# Fitting a small binder to the face of a cupin barrel

The surface this binder covers is a patch of beta strands bearing methionine, alanine and phenylalanine, bordered by charged residues, loops and a stretch of helix. It belongs to a Cupin 2 conserved barrel domain-containing protein from unclassified Chloroflexota.

The target sequence is: MPGLMKKNLDAPDETMSYPDGSRAQMLALGESFVARSTLLPGWSWDTQVRRYGGGPSCPMTHREYVVSGRIRYVFDDGSEAEAQPGDHLLIPPGHRGAVIGGEPCVLLDW

The starting minibinder, 81 residues long, is: MKLLKKGTPIFMRKKGEIVKVDFDVYDLSEDNAQINAEIYIYDESEEEFVFVDSKIFIAPKKDLYGSLYFKIVFKVLKSQR

In silico complex, binder last:
Amino acid sequence: MPGLMKKNLDAPDETMSYPDGSRAQMLALGESFVARSTLLPGWSWDTQVRRYGGGPSCPMTHREYVVSGRIRYVFDDGSEAEAQPGDHLLIPPGHRGAVIGGEPCVLLDW
Amino acid sequence: MKLLKKGTPIFMRKKGEIVKVDFDVYDLSEDNAQINAEIYIYDESEEEFVFVDSKIFIAPKKDLYGSLYFKIVFKVLKSQR
């Protein structure tokens, strides 16, 4: 039986940053993977992806958990939803996120 | 192979450089997909993204979620050394 494997997202295996300095800290443990995004106020799909030539919306389904802060999602059909700490989200394709308020939004993705 | 999902580029900063990662997802088998990722770095003197590398890997179809963007970046960053 494999032994306990333990890592901490405060000492991530890898870190990526968005152009605005928002970041994602990532860990892999065997086949398990988790990322923690810290999205700064003003972060949005439009400012960090679309402005640089990415598509108008994210084409992937997201499984997310909101640790802190708030985020709004706008969908291709014009509908909107806001998320707050404690929310576990299954977000369909065709979405654009935007951090709400003056505090960072911290999300988990797996 | 049949295209299952066309990705959109994501952009990141690493040690002052702007990196662009783009990918597409293909139908490989009943249970698995193939992800073809391309990596570019912004060249300020040419004012354009320049191709640096490509990476192909396999992911289970049941795991085709947005975390795939992070998994792609993770694999690219680990392979840079």
């Amino acid at each position: 039986m494999p032994g306990l494997m333990k890592k901490n997202l405060d000492a991530p295996d890898e870190t990526m940053s968005y152009p605005d300095g928002s970041r994602a800290q990532m860990l892999a443990l065997g086949e398990s993977f988790v990322a923690r995004s810290t999205l700064l106020p003003g972060w949005s799909w439009d400012t960090q992806v679309r402005r640089y030539g990415g598509g108008p919306s994210c084409p992937m389904t997201h499984r997310e958990y909101v640790v802190s802060g708030r985020i709004r999602y706008v969908f291709d059909d014009g509908s909107e939803a806001e998320a707050q700490p404690g929310d576990h989200l299954l977000i369909p394709p065709g979405h654009r996120g935007a951090v709400i308020g003056g505090e960072p939004c911290v999300l988990l993705d797996w | 192979m049949k295209l299952l999902k066309k990705g959109t580029p994501i952009f990141m900063r690493k040690k002052g450089e702007i990196v662009k990662v783009d990918f597409d997802v293909y139908d490989l088998s009943e249970d698995n997909a193939q992800i073809n990722a391309e990596i570019y770095i912004y060249d300020e003197s040419e004012e354009e993204f320049v191709f640096v590398d490509s990476k192909i890997f396999i992911a289970p179809k049941k795991d085709l979620y947005g975390s795939l963007y992070f998994k792609i970046v993770f694999k690219v960053l680990k392979s840079q050394r």

The structures here are computed, so every effect on binding is a prediction, not a measurement. Each design is made from, and compared with, the current lead, meaning the best binder so far. Substitutions are always in the binder.

## The second helix and the loop before it

Binder Ser67 sits in a loop against target Asp109 and Trp110, hydrogen bonding to the Trp110 backbone. Would Ser67 to Met make the binder better? Probably not; it looks worse. The variant cannot be placed reliably on the target, so its contacts are unknown. A long side chain without a hydroxyl may be a poor fit here.

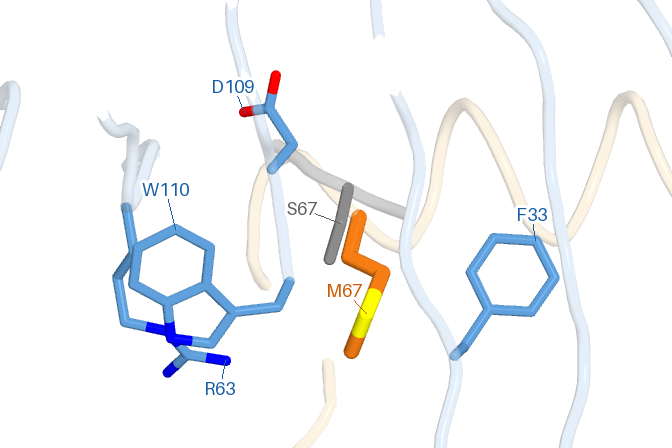
Ser67 to Met, with the old side chain gray, the new one orange, and target Phe33, Arg63, Asp109 and Trp110 blue. In every panel, a dashed line is a polar contact in that particular model; only those that persist from model to model count as bonds in the text.

Phe74, on the binder's second helix, lies against target Asp13, Glu14, Met26, Ala28 and Phe33. Is Phe74 to Tyr worth pursuing? Yes, it is predicted to bind better, and it becomes the current lead. The ring keeps its neighbors, reaches target Leu27 and hydrogen bonds to Asp13. Tyrosine probably suits this boundary between nonpolar and acidic surface. Elsewhere, binder Ile10 gains contacts while Lys5 and Thr8 lose hydrogen bonds.

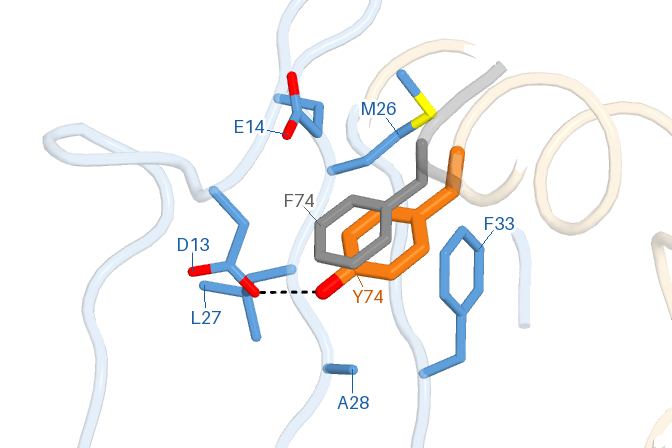
Phe74 to Tyr among target Asp13, Glu14, Met26, Leu27 and Phe33.

## The binder's strands and the nonpolar patch

Ile10, on the binder's second strand, touches target Tyr52, Gly53 and Gly54, while binder Leu77 meets target Glu14. How would affinity compare with Ile10 to Tyr and Leu77 to Lys? It is predicted to be lower. Lys77 still meets Glu14, but Tyr10 loses both glycines. The ring may be too large to nestle against that loop, though either substitution could be responsible.

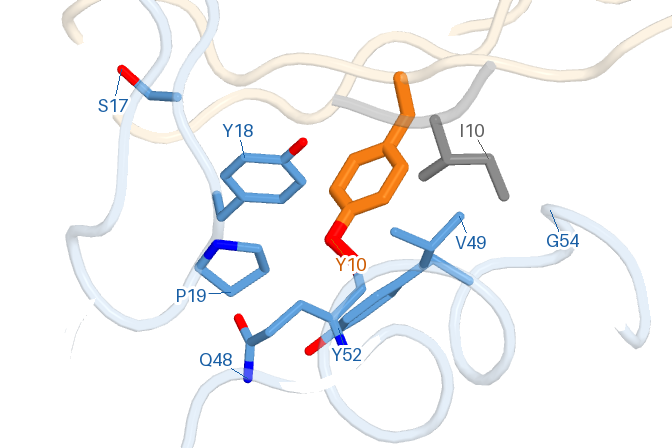
Ile10 to Tyr near target Val49, Tyr52 and Gly54.

Binder Met12 contacts target Ser17, Tyr18 and Pro19, and binder Tyr69 contacts target Met60 and His62. Binder Phe70 covers the target's nonpolar patch of Met16, Ala24, Met26, Phe33 and Ala35, plus His62 and Asp109. True or false: Met12 to Asn, Tyr69 to Ile and Phe70 to Tyr together would favor binding? False; predicted binding is far worse. Tyr70 gains a hydrogen bond to target Ser37, but Asn12 loses Tyr18 and Pro19, and Ile69 loses His62. Thinner packing may outweigh the new bond.

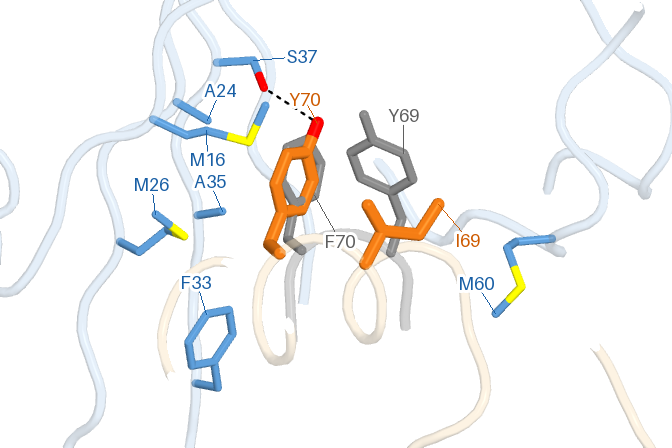
Phe70 to Tyr and Tyr69 to Ile, with target Met16, Phe33, Ser37 and Met60.

Binder Ile10 and Phe49 both touch target Tyr52, while Tyr65, on the binder's first helix, grazes target Arg63. Is a design with Ile10 to Val, Phe49 to Tyr and Tyr65 to Leu predicted to be the better binder? Yes, and all three carry forward. Val10 keeps target Tyr52 and Gly54, Leu65 remains marginal, and Tyr49 hydrogen bonds to the Tyr52 backbone. That bond plausibly helps, but its contribution cannot be separated from the rest.

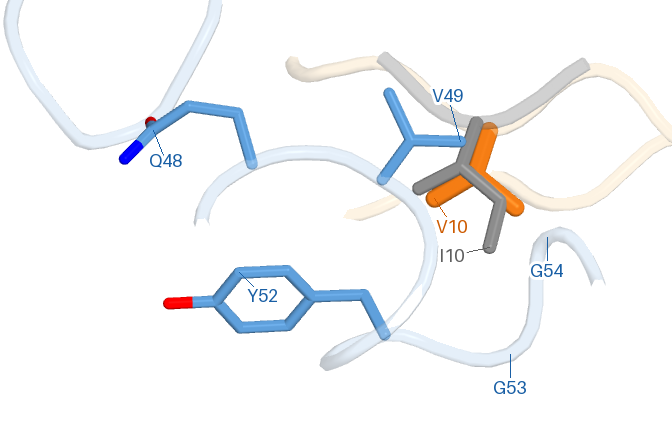
Ile10 to Val beside target Tyr52, Gly53 and Gly54.

Binder Met12 now touches target Ser17 and Pro19, and Phe70 still covers the nonpolar patch. Would Met12 to Gln with Phe70 to Trp improve the binder? Probably not; it looks worse. Trp70 keeps the same neighbors, but Gln12 loses Pro19, and binder Ser67 loses the hydrogen bonds it makes in the lead to target Arg63 and Asp109. The larger ring may nudge that loop aside.

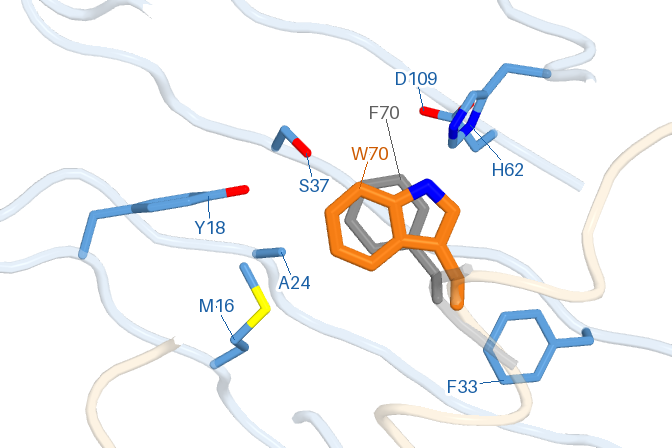
Phe70 to Trp among target Met16, Phe33, His62 and Asp109.

Besides Met12's contact with target Pro19, binder Lys62 skims target Glu31 and binder Tyr69 rests against target Trp45, Met60 and His62. Is Met12 to Asn with Lys62 to Arg and Tyr69 to Leu worth pursuing? No, it is expected to bind worse. Arg62 forms a salt bridge with Glu31, but Asn12 loses Pro19, Leu69 loses Trp45, and binder Ser67 again loses those hydrogen bonds. The new charge pair apparently cannot compensate.

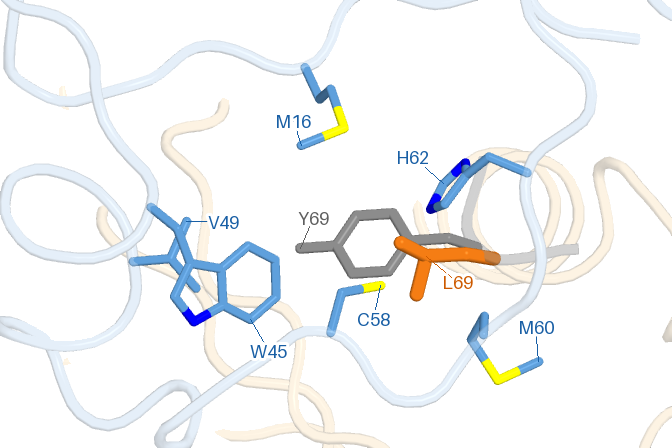
Tyr69 to Leu near target Trp45, Met60 and His62.

Binder Phe70 and Tyr74 share target Met26 and Phe33, with Tyr74 also bonding to Asp13. Imagine Phe70 to Leu with Tyr74 to Trp: how would affinity compare? Modeled affinity is lower. Leu70 no longer reaches target Ala24, Ala35 or His62, and Trp74 keeps its neighbors but lacks the Asp13 hydrogen bond. Either loss could matter.

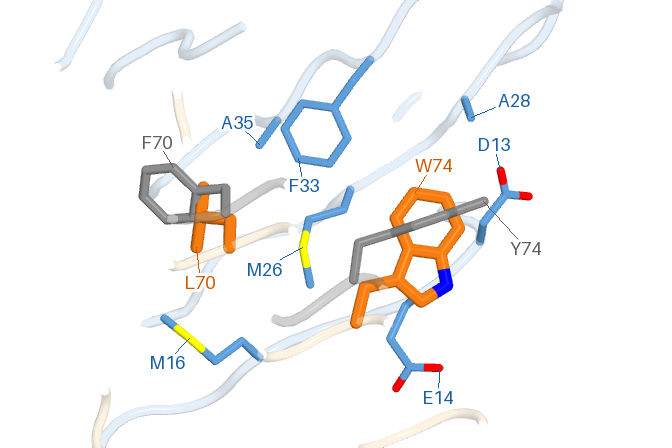
Phe70 to Leu and Tyr74 to Trp, with target Asp13, Met26, Phe33 and Ala35.

Lys5, on the binder's first strand, only brushes target Met60, and Lys14, on its second, has no lasting target contact. True or false: Lys5 to Leu with Lys14 to Glu would favor binding? True, by prediction, and this becomes the current lead. The contacts do not explain the gain, since Leu5 still only brushes Met60 and binder Glu14 finds no steady partner.

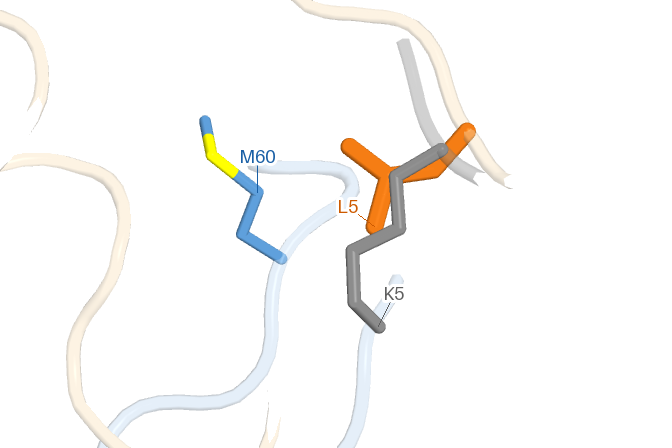
Lys5 to Leu beside target Met60.

Binder Phe70 spans the nonpolar patch out to target Asp109. Is Phe70 to Lys predicted to give the better binder? No, it is predicted to be comparable, and the lead keeps phenylalanine. Lys70 loses target Met16 and His62 but lies along the remaining patch and forms a salt bridge with Asp109. Lysine's hydrocarbon stem and charged tip may together make up for the ring.

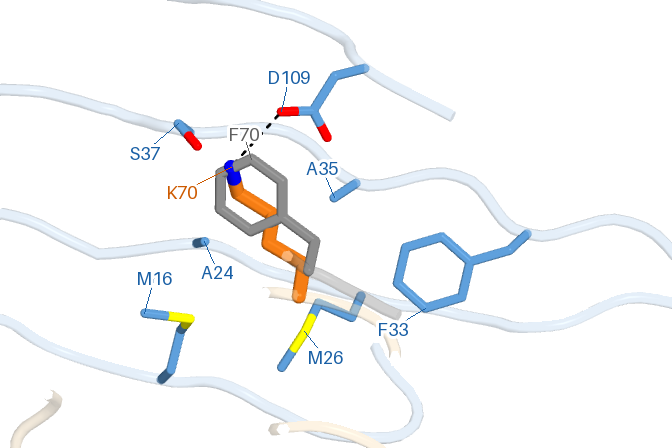
Phe70 to Lys among target Met16, Met26, Phe33 and Asp109.

## Around the target's Tyr52 and Met60

On the binder's third strand, Ile18 touches target Tyr52 and Phe23 touches target Met60. Would Ile18 to Glu with Phe23 to His make the binder better? Probably not; it looks far worse. No dependable bound arrangement emerges. Both substitutions put polar groups where nonpolar ones met the target, which may make those surfaces costly to bury.

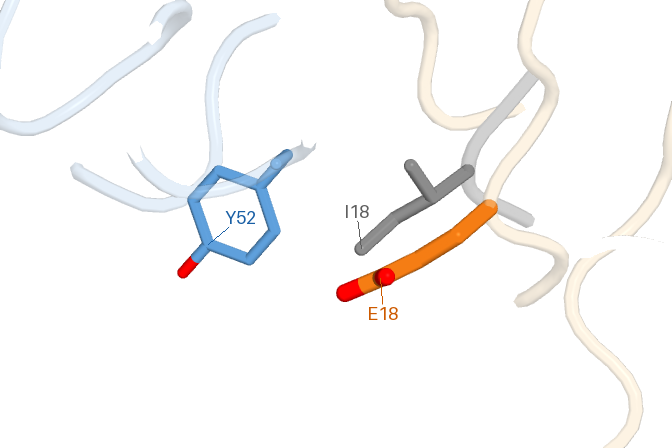
Ile18 to Glu beside target Tyr52, with the variant overlaid on the current lead's pose.

Is Phe23 to Tyr alone, at that same contact with target Met60, worth pursuing? No, predicted binding is worse. Tyr23 still touches Met60 but gains no hydrogen bond to the target. Unlike the hydroxyl at binder position 74, this one may give up water without finding a partner.

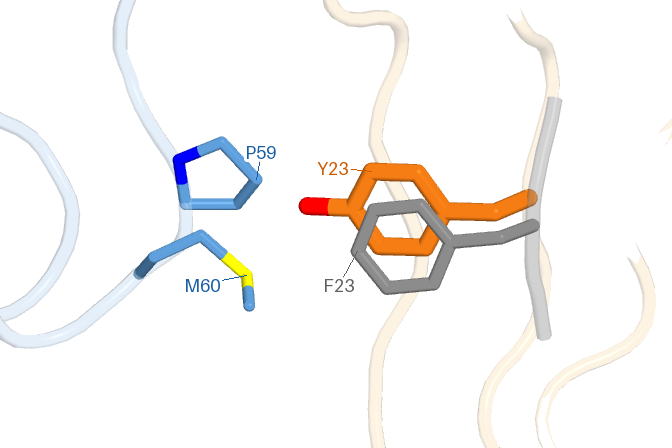
Phe23 to Tyr next to target Pro59 and Met60.

Binder Phe23 meets target Met60, and binder Leu64 grazes target Thr61. Binder Ser67 now hydrogen bonds to target Asp109 and the Arg63 backbone, and pairs backbone to backbone with Trp110. How would affinity compare after Phe23 to Tyr, Leu64 to Lys and Ser67 to Ala? It is predicted to be far lower, with no trustworthy placement on the target. Tyr23 is already unfavorable alone, and removing the serine hydroxyl may compound the damage.

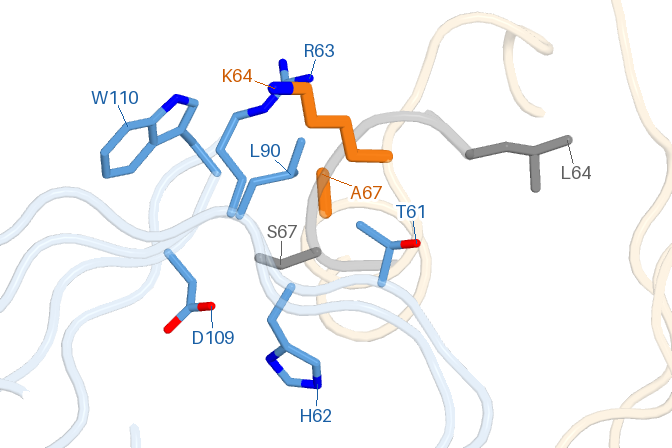
Ser67 to Ala and Leu64 to Lys, overlaid on the current lead's pose, with target Thr61, Arg63, Asp109 and Trp110.

Thr8, in a binder loop, touches target Gly54. True or false: Thr8 to Phe would favor binding? False; computed binding is about the same, so threonine stays. Phe8 also reaches target Gly55, but lying against a glycine loop perhaps buries too little of the ring to matter.

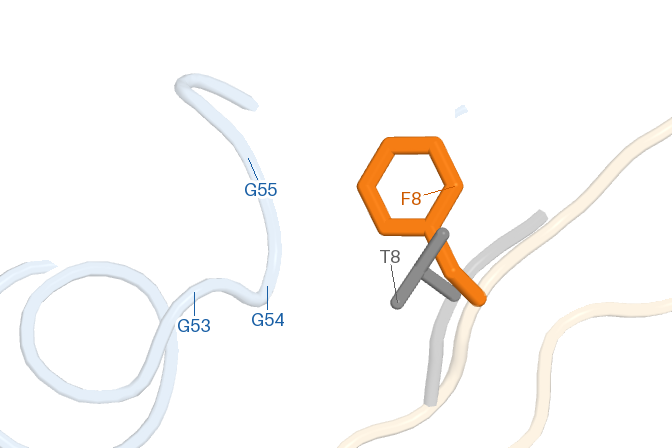
Thr8 to Phe beside target Gly53, Gly54 and Gly55.

Binder Val10 rests against target Tyr52 and Gly54, and the backbone of binder Leu65 hydrogen bonds to target Arg63. Is Val10 to Leu with Leu65 to Met predicted to bind better? No, it is predicted to be worse. Leu10 adds contact with target Val49, while Met65 loses the hydrogen bond. That loss, or crowding at position 10, could be the cause.

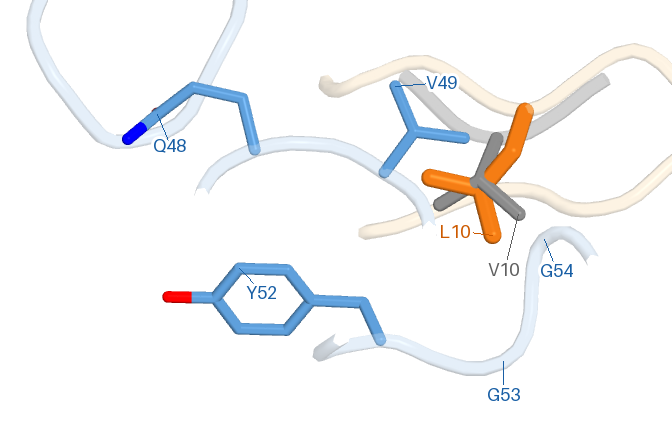
Val10 to Leu near target Val49, Tyr52 and Gly54.

## Near the target's Glu14 and Asp109

Leu77, late in the binder's second helix, leans on target Glu14. Would Leu77 to Ala improve the binder? Probably not; it looks worse. Ala77 still touches Glu14, so the contacts alone say little, but a methyl group presumably covers less surface than leucine does.

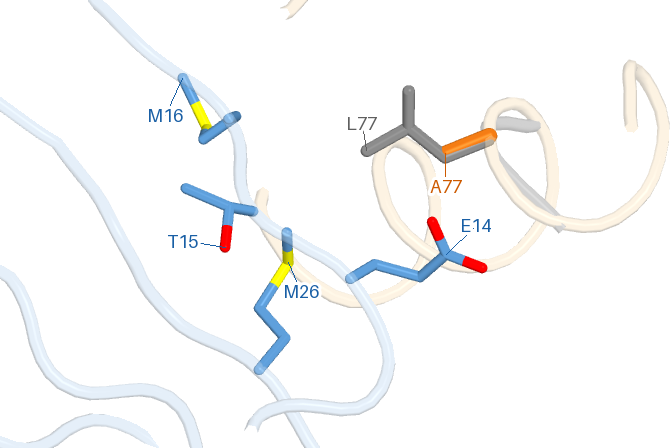
Leu77 to Ala with target Glu14, Thr15, Met16 and Met26.

Binder Val25 has no regular target partner, Tyr69 touches target Trp45, Met60 and His62, and Phe70 covers the nonpolar patch. Is Val25 to Ile with Tyr69 to Glu and Phe70 to Lys worth pursuing? No, it is modeled as binding worse. Ile25 stays out of the interface, Lys70 again pairs with target Asp109, and Glu69 hydrogen bonds to His62 but loses Trp45. Since Lys70 alone changes little, losing the ring at 69 is a reasonable suspect, though it is not isolated.

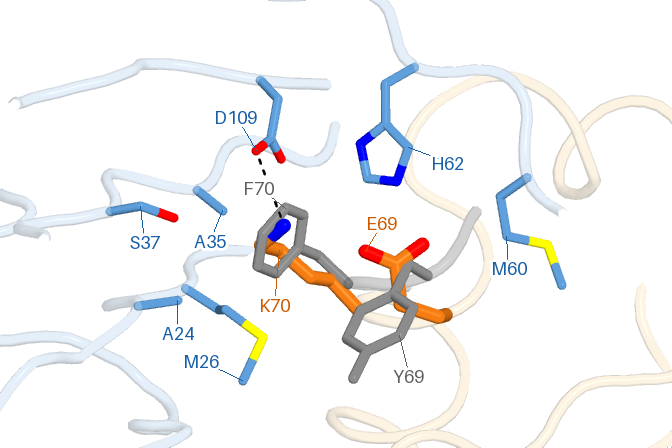
Phe70 to Lys and Tyr69 to Glu, with target Met60, His62 and Asp109.

Binder Ser67 links target Arg63, Asp109 and Trp110. Imagine a design differing only by Ser67 to Arg: how would affinity compare? Predicted affinity is lower. Arg67 makes salt bridges with target Glu64 and Asp109 and a hydrogen bond to His62. However, the Arg63 bond disappears, binder Phe70 loses target His62, and binder Val73 loses target Met26. Accommodating arginine may unseat the neighboring helix.

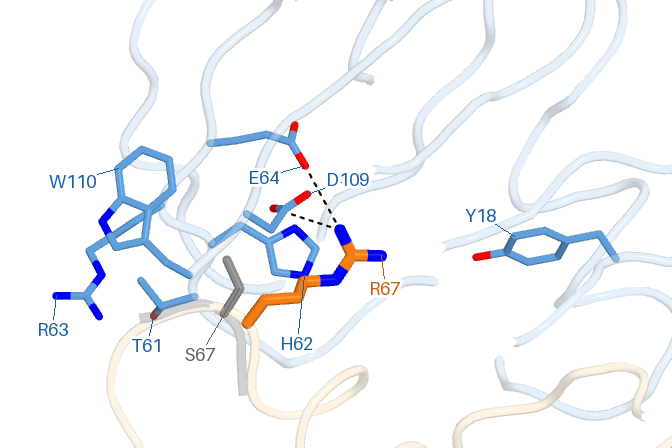
Ser67 to Arg among target His62, Arg63, Glu64, Asp109 and Trp110.

Binder Leu65 and Ser67 both hydrogen bond to target Arg63, and binder Leu68 touches target Met60. True or false: Leu65 to Arg, Ser67 to Val and Leu68 to Phe would favor binding? False; they are predicted to disfavor it. Arg65 only skims the target, Phe68 keeps Met60, and Val67 touches target Phe33, Asp109 and Trp110 without hydrogen bonding. Losing serine's polar network probably contributes.

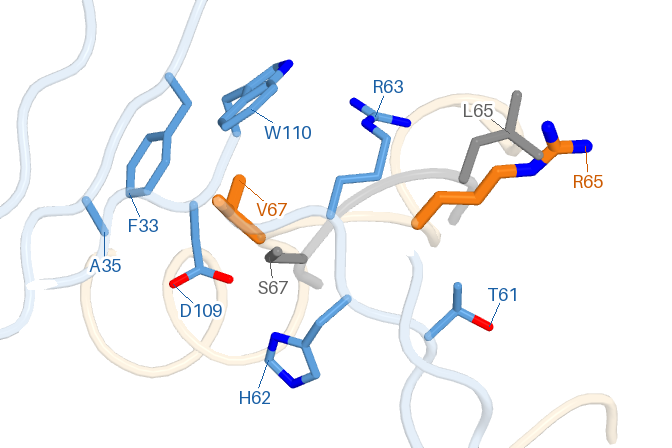
Ser67 to Val and Leu65 to Arg, with target Phe33, Arg63, Asp109 and Trp110.

## The whole interface

The best design carries Lys5 to Leu, Ile10 to Val, Lys14 to Glu, Phe49 to Tyr, Tyr65 to Leu and Phe74 to Tyr. It is predicted to bind far better than the start, with a confidently modeled interface.

Its sequence is: MKLLLKGTPVFMREKGEIVKVDFDVYDLSEDNAQINAEIYIYDESEEEYVFVDSKIFIAPKKDLLGSLYFKIVYKVLKSQR

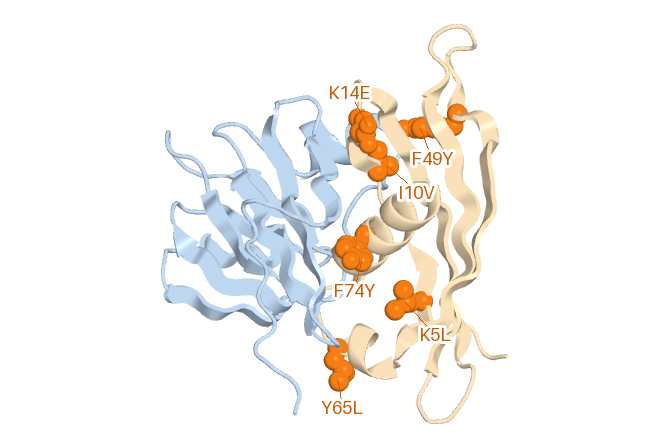
The final complex, with the target pale blue, the binder pale orange, and side chains that differ from the start as orange spheres.

The predictions favor a binder whose second helix covers the target's nonpolar patch and meets its polar rim. Tyrosine at 74, bonding to target Asp13, is the clearest individual gain. Position 70 takes phenylalanine or, about equally, a lysine that reaches target Asp109, and 77 prefers leucine to alanine. Just before the helix, position 67 favors a small hydrogen-bonding serine over bulky methionine or arginine. Against target Met60, position 23 prefers phenylalanine to tyrosine.

Less certainly, because the evidence comes from combined substitutions, the predictions favor valine at 10, methionine at 12, isoleucine at 18, and tyrosine at 49 and 69. Leucine at 5 and glutamate at 14 help as a pair, for no visible reason. The predictions argue against putting unpartnered polar groups at nonpolar contacts, and against gaining a salt bridge at the expense of the hydrogen bonds around binder Ser67.